# Design review: a minibinder against nitrite reductase small subunit

The target was the nitrite reductase small subunit from Corynebacterium.

Target sequence: MTVTTATRTFTVCRAEELEENLGAGVLLPDGTQIALFRVPTGEPDRAGRMPDSTVFAVSNIDPYSGAAVISRGIVGEVDGEPTVASPLLKQRFSLSDGHSLEDADHRLAVYPVETSGGRILVRC

Starting binder sequence: GRFAEFVDDERMAQSLERALRRAPPGALEKFERFDDPEVRRALGERDSEPFRRVRALYRRLRRERQ

Predicted starting complex, target first:
């Protein structure tokens, strides 16, 4: 059985520091480099208030090139699945589980995320 | 205040440099479109020293490894 390391929770930033659909690259204290995406889940209500959003955390490392550029990727959607396209090679990945939509041999690591007290927490 | 460090242009440039230097011979085709305006726009590239440094490295490696 592969031994998993202890999982640590990092408080990364406040949710308001993330612009919707615009990735943010973050270097965690343990050296892990992640890309955060805040993706809205619907339309503003009649009072103009913005809808809820989901925050995703994935590796910032593009597995096709080895370059840490996923945070500059373009957010999209395929069949209801939120995705990000690499800015270099345009391969698309699920933000939910990290699989490549282009082939079975590549994926992004995905990290659990939660919002607590207006802060973004990432477990890795 | 921030509890983690946001990645800036310098860190992104360093990551690109490492990827370029570690690419085996022939693997630079993964970066074939690196000079394309569309790729530069997606990376948020500006006319700044970090990006100029990466571009100079890319062009040198392409010439040396062809």

Every verdict on binding came from a modelled interface, so structures and outcomes alike were computed, not measured.

## The N-terminal loop and the target's strands

With A4I present, the binder's predicted hold on the target stayed about the same, and the starting design remained the current lead. In the binder's N-terminal loop, Ala4 had touched only the target's Val12. Isoleucine also reached the target's Phe10, Thr11, Val26, Leu28 and Pro29, and formed a backbone hydrogen bond with Val12. The binder's Gly1 and Arg2 gained contacts too, but the wider footprint brought no clear benefit.

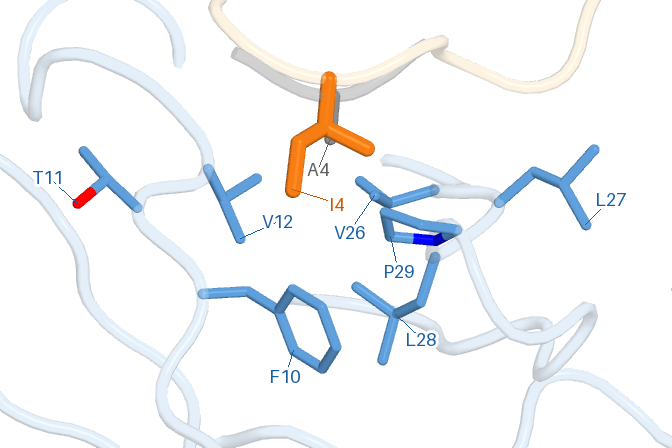
A4I near the target's Phe10, Val12, Leu28 and Pro29, with the old side chain gray, the new one orange and target residues blue. In every panel, a dashed line is a polar contact in that particular model; only those that persist from model to model count as bonds in the text.

With A4M, V7H and M12D, the binder was predicted to hold the target far less firmly. No reliable pose emerged. The binder's Ala4 had rested on the target's Val12, its Val7 on Gly25, Val26 and Gln33, and its Met12, in helix 1, on Val69 and Arg72. Polar groups may have been costly at the latter two packing sites, but the mutations could not be judged separately.

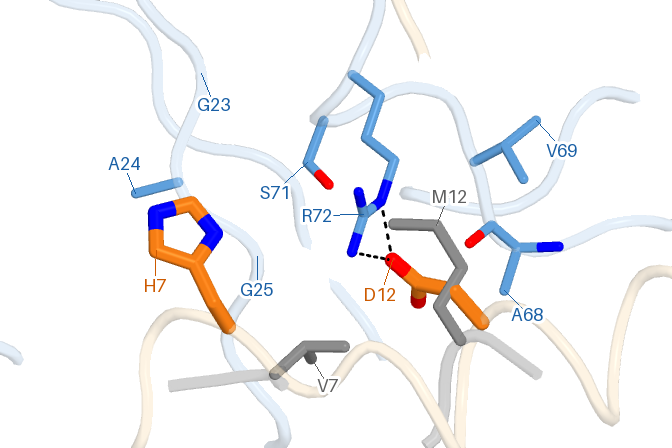
V7H and M12D with the target's Gly25, Val69 and Arg72.

F6L was expected to weaken binding sharply. The binder's loop residue Phe6 had lain against the target's Cys13, Glu17, Ala24 and Val26, and the mutant could not be placed with confidence. Since leucine is also hydrophobic, the site probably depended on the ring's size and flat shape.

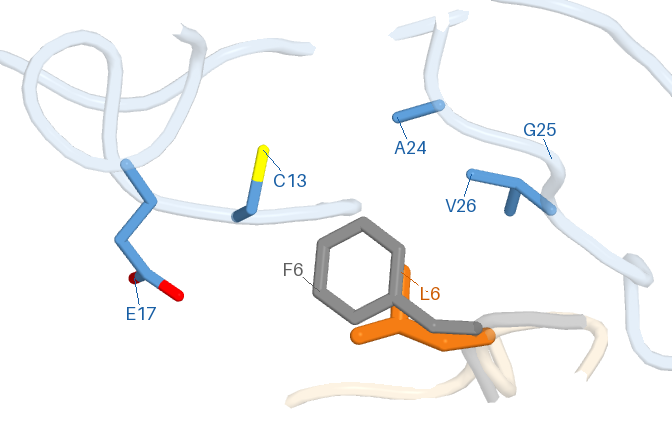
F6L beside the target's Cys13, Glu17, Ala24 and Val26.

The E5G mutant lost predicted affinity. Glycine kept the backbone hydrogen bond that the binder's Glu5 had made with the target's Leu27, but the binder's Phe3 came away from the target's Thr11. Glycine's flexibility may have made the loop harder to order along the target's strand.

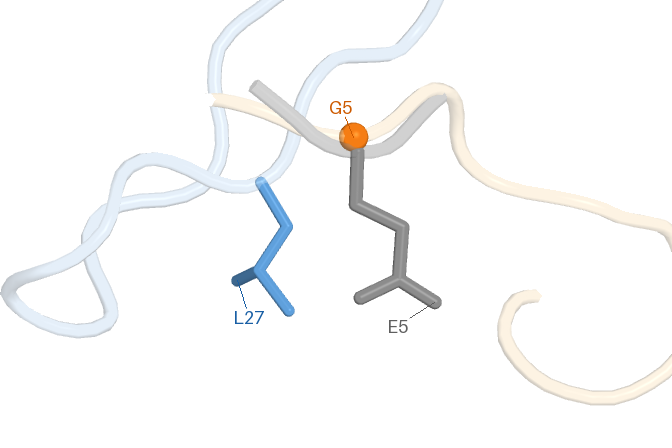
E5G next to the target's Leu27.

## The helices around the target's Val69, Leu88 and Lys90

The next mutation, F31Y, gave a binder modelled as about as tight as the current lead. In the binder's helix 2, Phe31 had contacted the target's Ser65 and Leu88, whereas tyrosine kept only Leu88. The binder's Phe3 also picked up the target's Arg119. The added hydroxyl found no hydrogen-bond partner on the target.

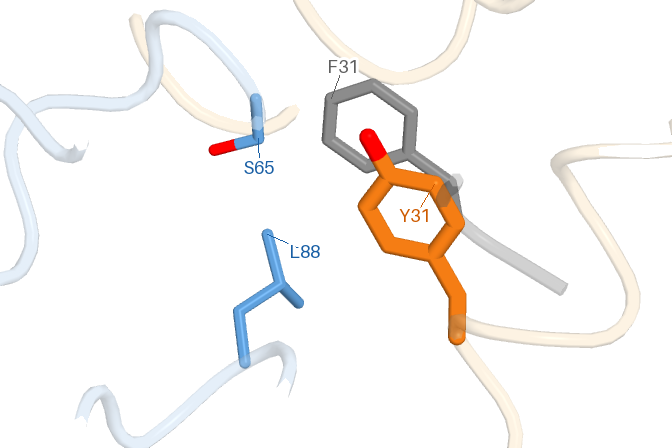
F31Y with the target's Ser65 and Leu88.

When E38L was present, the binder's computed hold was essentially unchanged. Glu38, in the binder's helix 3, had formed a salt bridge with the target's Lys90, while leucine made no lasting contact. The ion pair apparently contributed little, as is common when water competes for the charges.

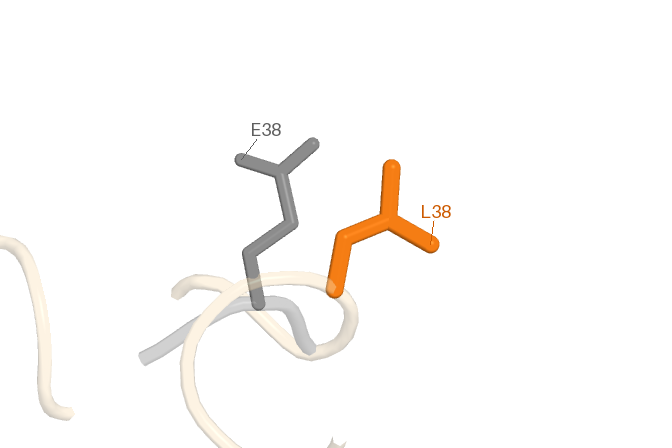
E38L, with the old binder laid onto the new pose and no target residue close enough to draw.

With L16F, the modelled binder held the target less firmly. Leu16, in the binder's helix 1, had sat against the target's Val69, and phenylalanine reached Leu88 as well. The extra contact did not explain the loss, although the rigid ring may have fitted poorly in a space suited to leucine.

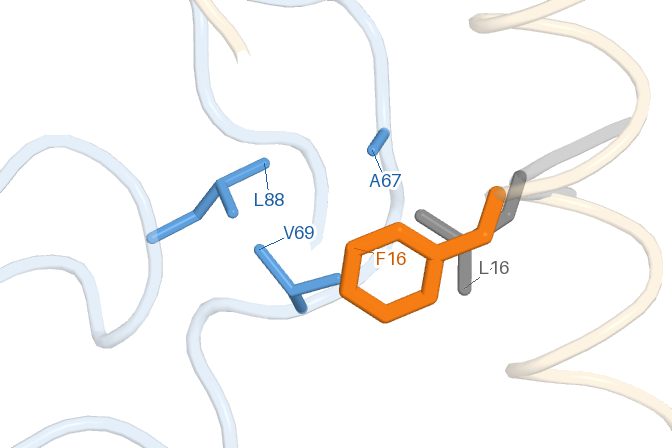
L16F among the target's Ala67, Val69 and Leu88.

## The N-terminal loop and the end of helix 3

A4E was expected to weaken binding greatly. Where the binder's Ala4 had touched the target's Val12, the mutant had no dependable pose. Given that isoleucine had been tolerated, the likely problem was charge against a largely hydrophobic patch, more than size.

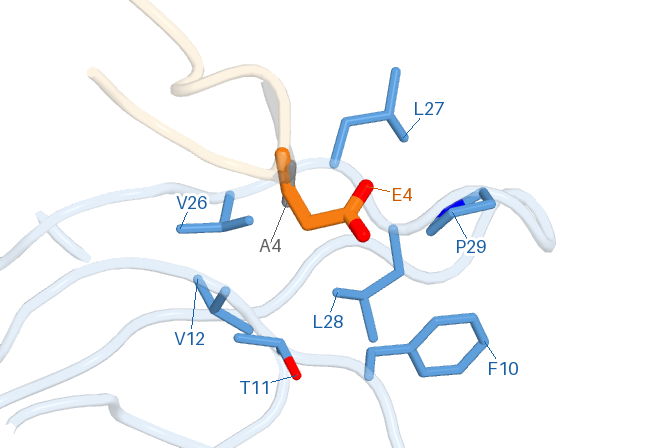
A4E facing the target's Phe10, Val12, Val26 and Leu28.

The mutant combining F6L, V7I and A42R lost predicted affinity. Its placement was uncertain, so new contacts could not be read. The binder's Phe6 and Val7 had both met the target's strand around Val26, while Ala42, in helix 3, had only grazed the target's Arg72 and Pro87. F6L was a plausible cause, having done even more harm alone, but the effects of the other mutations remained unresolved.

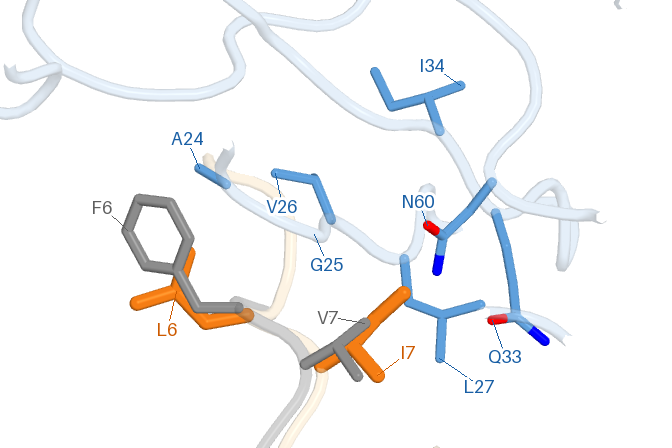
V7I and F6L near the target's Ala24, Gly25, Val26 and Gln33.

When L43Y was evaluated, the result was a looser predicted binder than the current lead. Leu43, in the binder's helix 3, had nestled against the target's Val69 and Pro87 and made a backbone hydrogen bond to Arg72. Tyrosine touched Arg72 and Pro87 but lost both Val69 and that bond, while the binder's Phe3 gained the target's Arg119. The hydroxyl-bearing ring may have been unable to settle into this mostly nonpolar site.

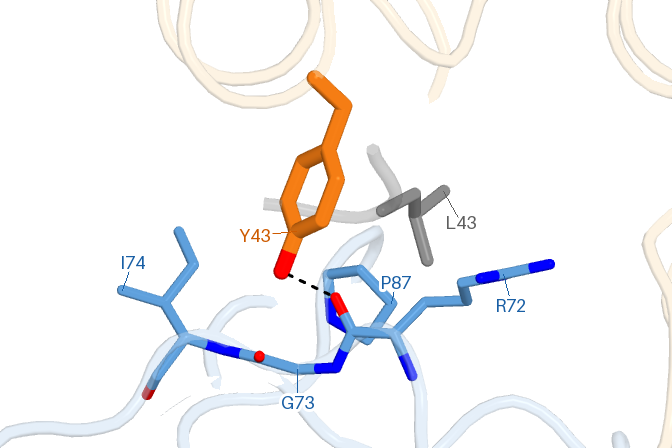
L43Y by the target's Arg72 and Pro87, with the old binder laid onto the new pose.

Once G44S was present, the binder's predicted hold tightened, and this mutant became the current lead. In the loop after the binder's helix 3, glycine and serine alike only brushed the target's Arg72. The binder's Phe3 gained the target's Arg119, but that had also happened in mutants that did not improve. The contacts therefore left the gain unexplained, though serine may have restrained a flexible backbone.

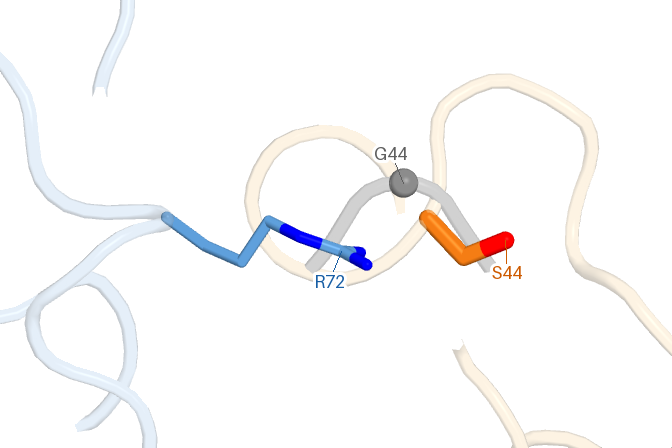
G44S near the target's Arg72.

With L43F added, the binder was predicted to hold the target about as firmly, and the current lead was unchanged. Phenylalanine preserved leucine's contacts with the target's Val69 and Pro87 and the backbone bond to Arg72, while adding packing against Arg72 and Leu88. The binder's Val39 lost Leu88, perhaps offsetting that. Tolerance of this ring suggested that tyrosine's difficulty had been its hydroxyl.

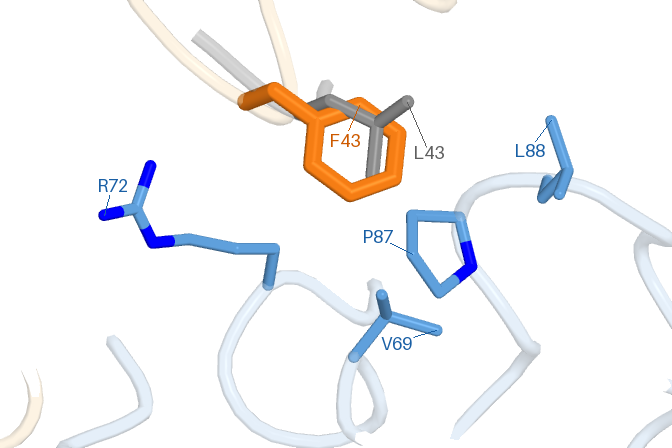
L43F among the target's Val69, Arg72, Pro87 and Leu88.

## The margins of the interface

R55L was expected to weaken binding. Neither arginine nor leucine at this position in the binder's helix 4 made a persistent contact with the target, so the contacts offered no explanation. An indirect effect on the binder's fold or overall charge was possible.

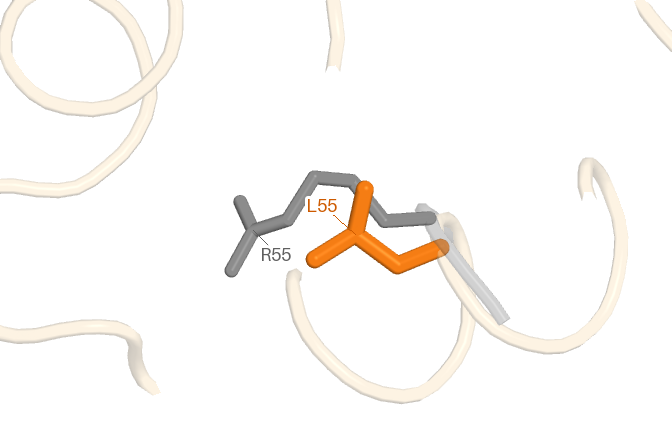
R55L, with no target residue near enough to draw.

The D8W mutant suffered a large loss of predicted affinity. The binder's Asp8, in the loop just before helix 1, had scarcely met the target's Arg72, yet tryptophan left no trustworthy pose. Aspartate often caps the start of a helix, and losing such a cap or adding bulk may have disturbed the neighbouring Asp9, which formed a salt bridge with the target's Arg72.

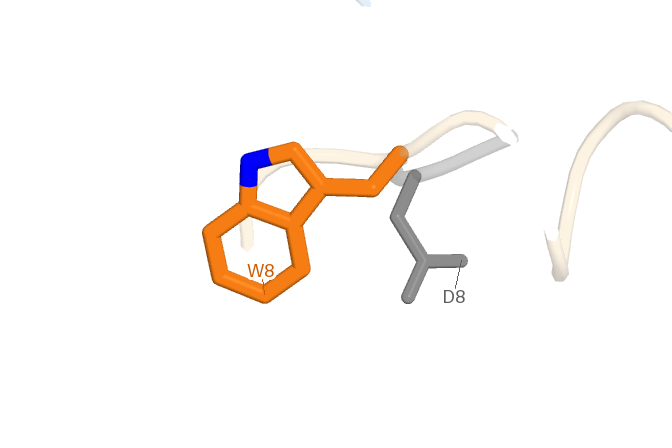
D8W, with no target residue within drawing distance.

The mutation evaluated next, R2S, gave a binder predicted to be about as tight as the current lead, and it was not kept. Arginine and serine at this binder loop position both leaned on the target's Pro29, suggesting that the long, charged side chain was dispensable.

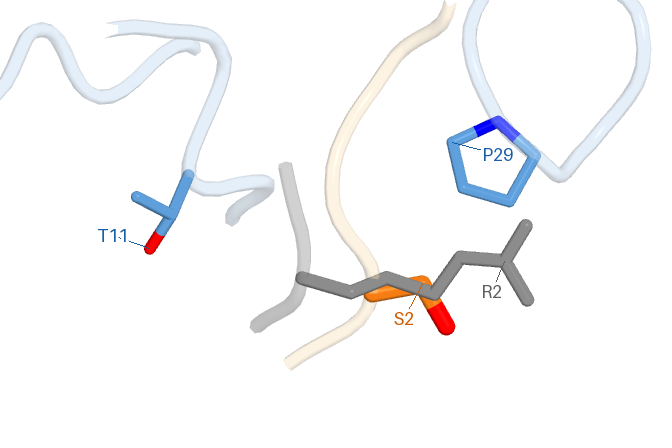
R2S with the target's Thr11 and Pro29.

## The helical face over the target's Val69

With E5G, M12L and L43F present together, the binder's modelled hold loosened greatly. No convincing pose remained. The binder's Glu5 had paired with the backbone of the target's Leu27, while its Met12 and Leu43 had both engaged the target's Val69 and Arg72. E5G had been harmful alone and L43F neutral, so glycine probably contributed, but the role of M12L was not isolated.

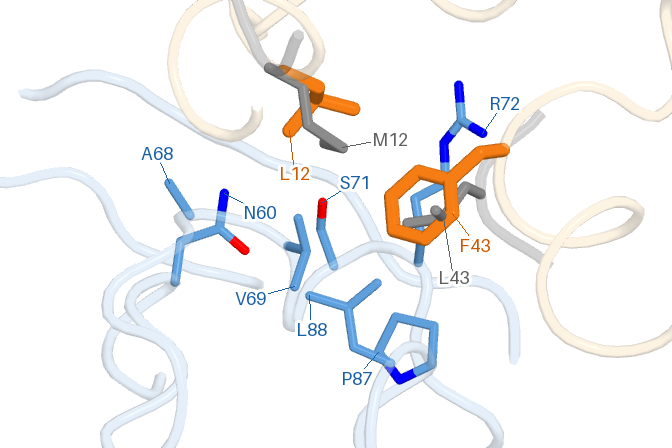
M12L and L43F around the target's Val69, Arg72, Pro87 and Leu88.

With L16Y, the binder was computed to hold the target far less firmly. Its Leu16 had fitted against the target's Ala67 and Val69, and the mutant could not be positioned reliably. Together with L16F, this suggested that aromatic rings suited the site poorly, with a buried hydroxyl possibly adding to the cost.

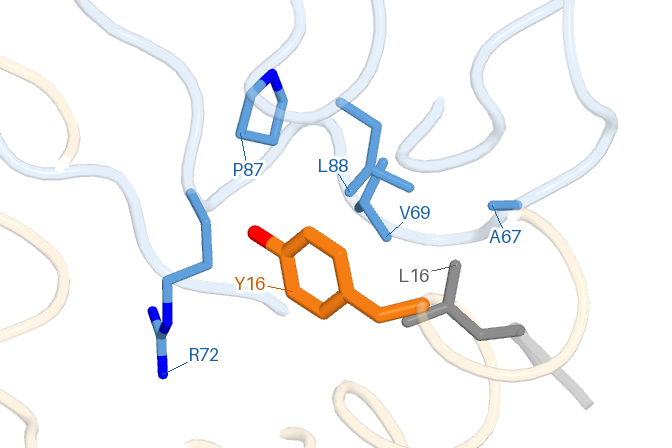
L16Y near the target's Ala67, Val69 and Leu88.

## The patches at the target's Pro29 and Leu88

Together, R2P, A4I and L43F were expected to improve binding, and this mutant, which retained G44S, became the current lead. The binder's Pro2 only skimmed the target's Pro29, where Arg2 had packed. Ile4 kept alanine's contacts with the target's Val12 and Leu28 and added Pro29, but lost a backbone hydrogen bond to Val12 present in the previous lead. Phe43 again added packing against the target's Arg72 and Leu88, while the binder's Phe3 left the target's Thr11 and Arg119.

A4I and L43F had each been neutral alone, and R2P had not been tried alone, so the credit belonged to the combination. Proline may have stiffened the loop while the larger side chains filled more space.

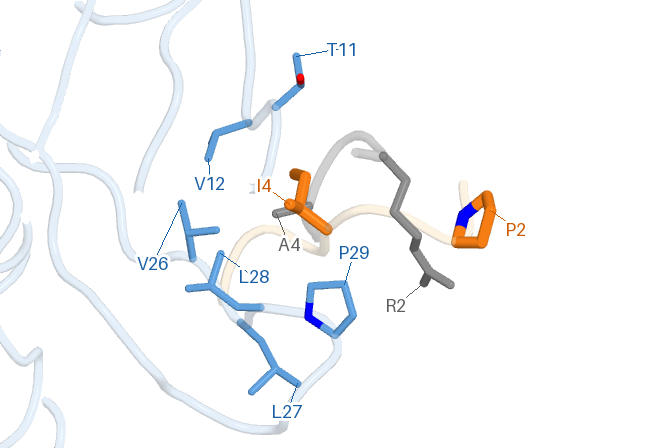
A4I and R2P beside the target's Val12, Leu28 and Pro29.

The F34L mutant gained predicted affinity and became the current lead. In the binder's helix 2, leucine rested on the target's Leu88 as Phe34 had, and the binder's Arg33 gained a hydrogen bond to the backbone of Leu88. The smaller side chain may have let the helix settle more closely against that target loop.

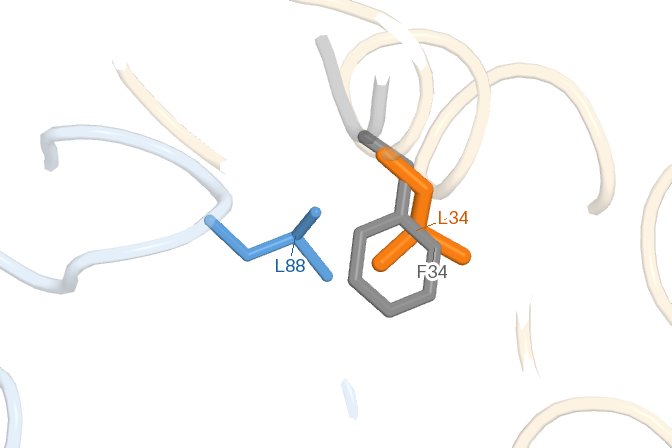
F34L against the target's Leu88.

## The whole interface

The best design carried R2P, A4I, F34L, L43F and G44S. It was predicted to bind far better than the starting design, and its interface was modelled with confidence.

Final binder sequence: GPFIEFVDDERMAQSLERALRRAPPGALEKFERLDDPEVRRAFSERDSEPFRRVRALYRRLRRERQ

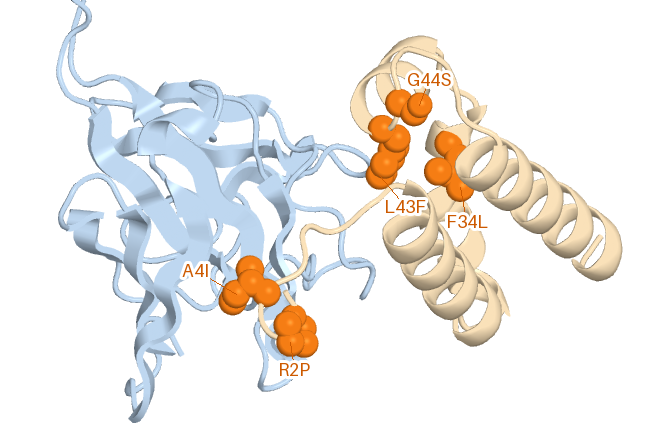
The whole final complex, with the target pale blue, the binder pale orange and side chains that differ from the start as orange spheres.

Along the target's strands, the predictions favored a binder loop whose Glu5 and Val7 paired with the backbone of the target's Leu27 and Gly25. They favored phenylalanine at binder position 6, over the target's Cys13, Ala24 and Val26, and a nonpolar residue such as alanine or isoleucine at position 4, over the target's Val12.

Against the target's loops, the preferred designs kept the binder's Met12 and aliphatic Leu16 on the target's Val69, with Asp9 paired to the target's Arg72, although Asp9 was never varied. Around the target's Pro87 and Leu88, the predictions favored leucine over phenylalanine at binder position 34 and accepted either at 43, with serine preferred to glycine at 44. The binder's charges at positions 2 and 38 appeared dispensable.

The choices to avoid in the binder, according to the predictions, were glutamate at 4, glycine at 5, leucine at 6, aromatic rings at 16 and tyrosine at 43. They also favored keeping Asp8 and Arg55 over the hydrophobic replacements tried, even though those residues made little or no contact with the target.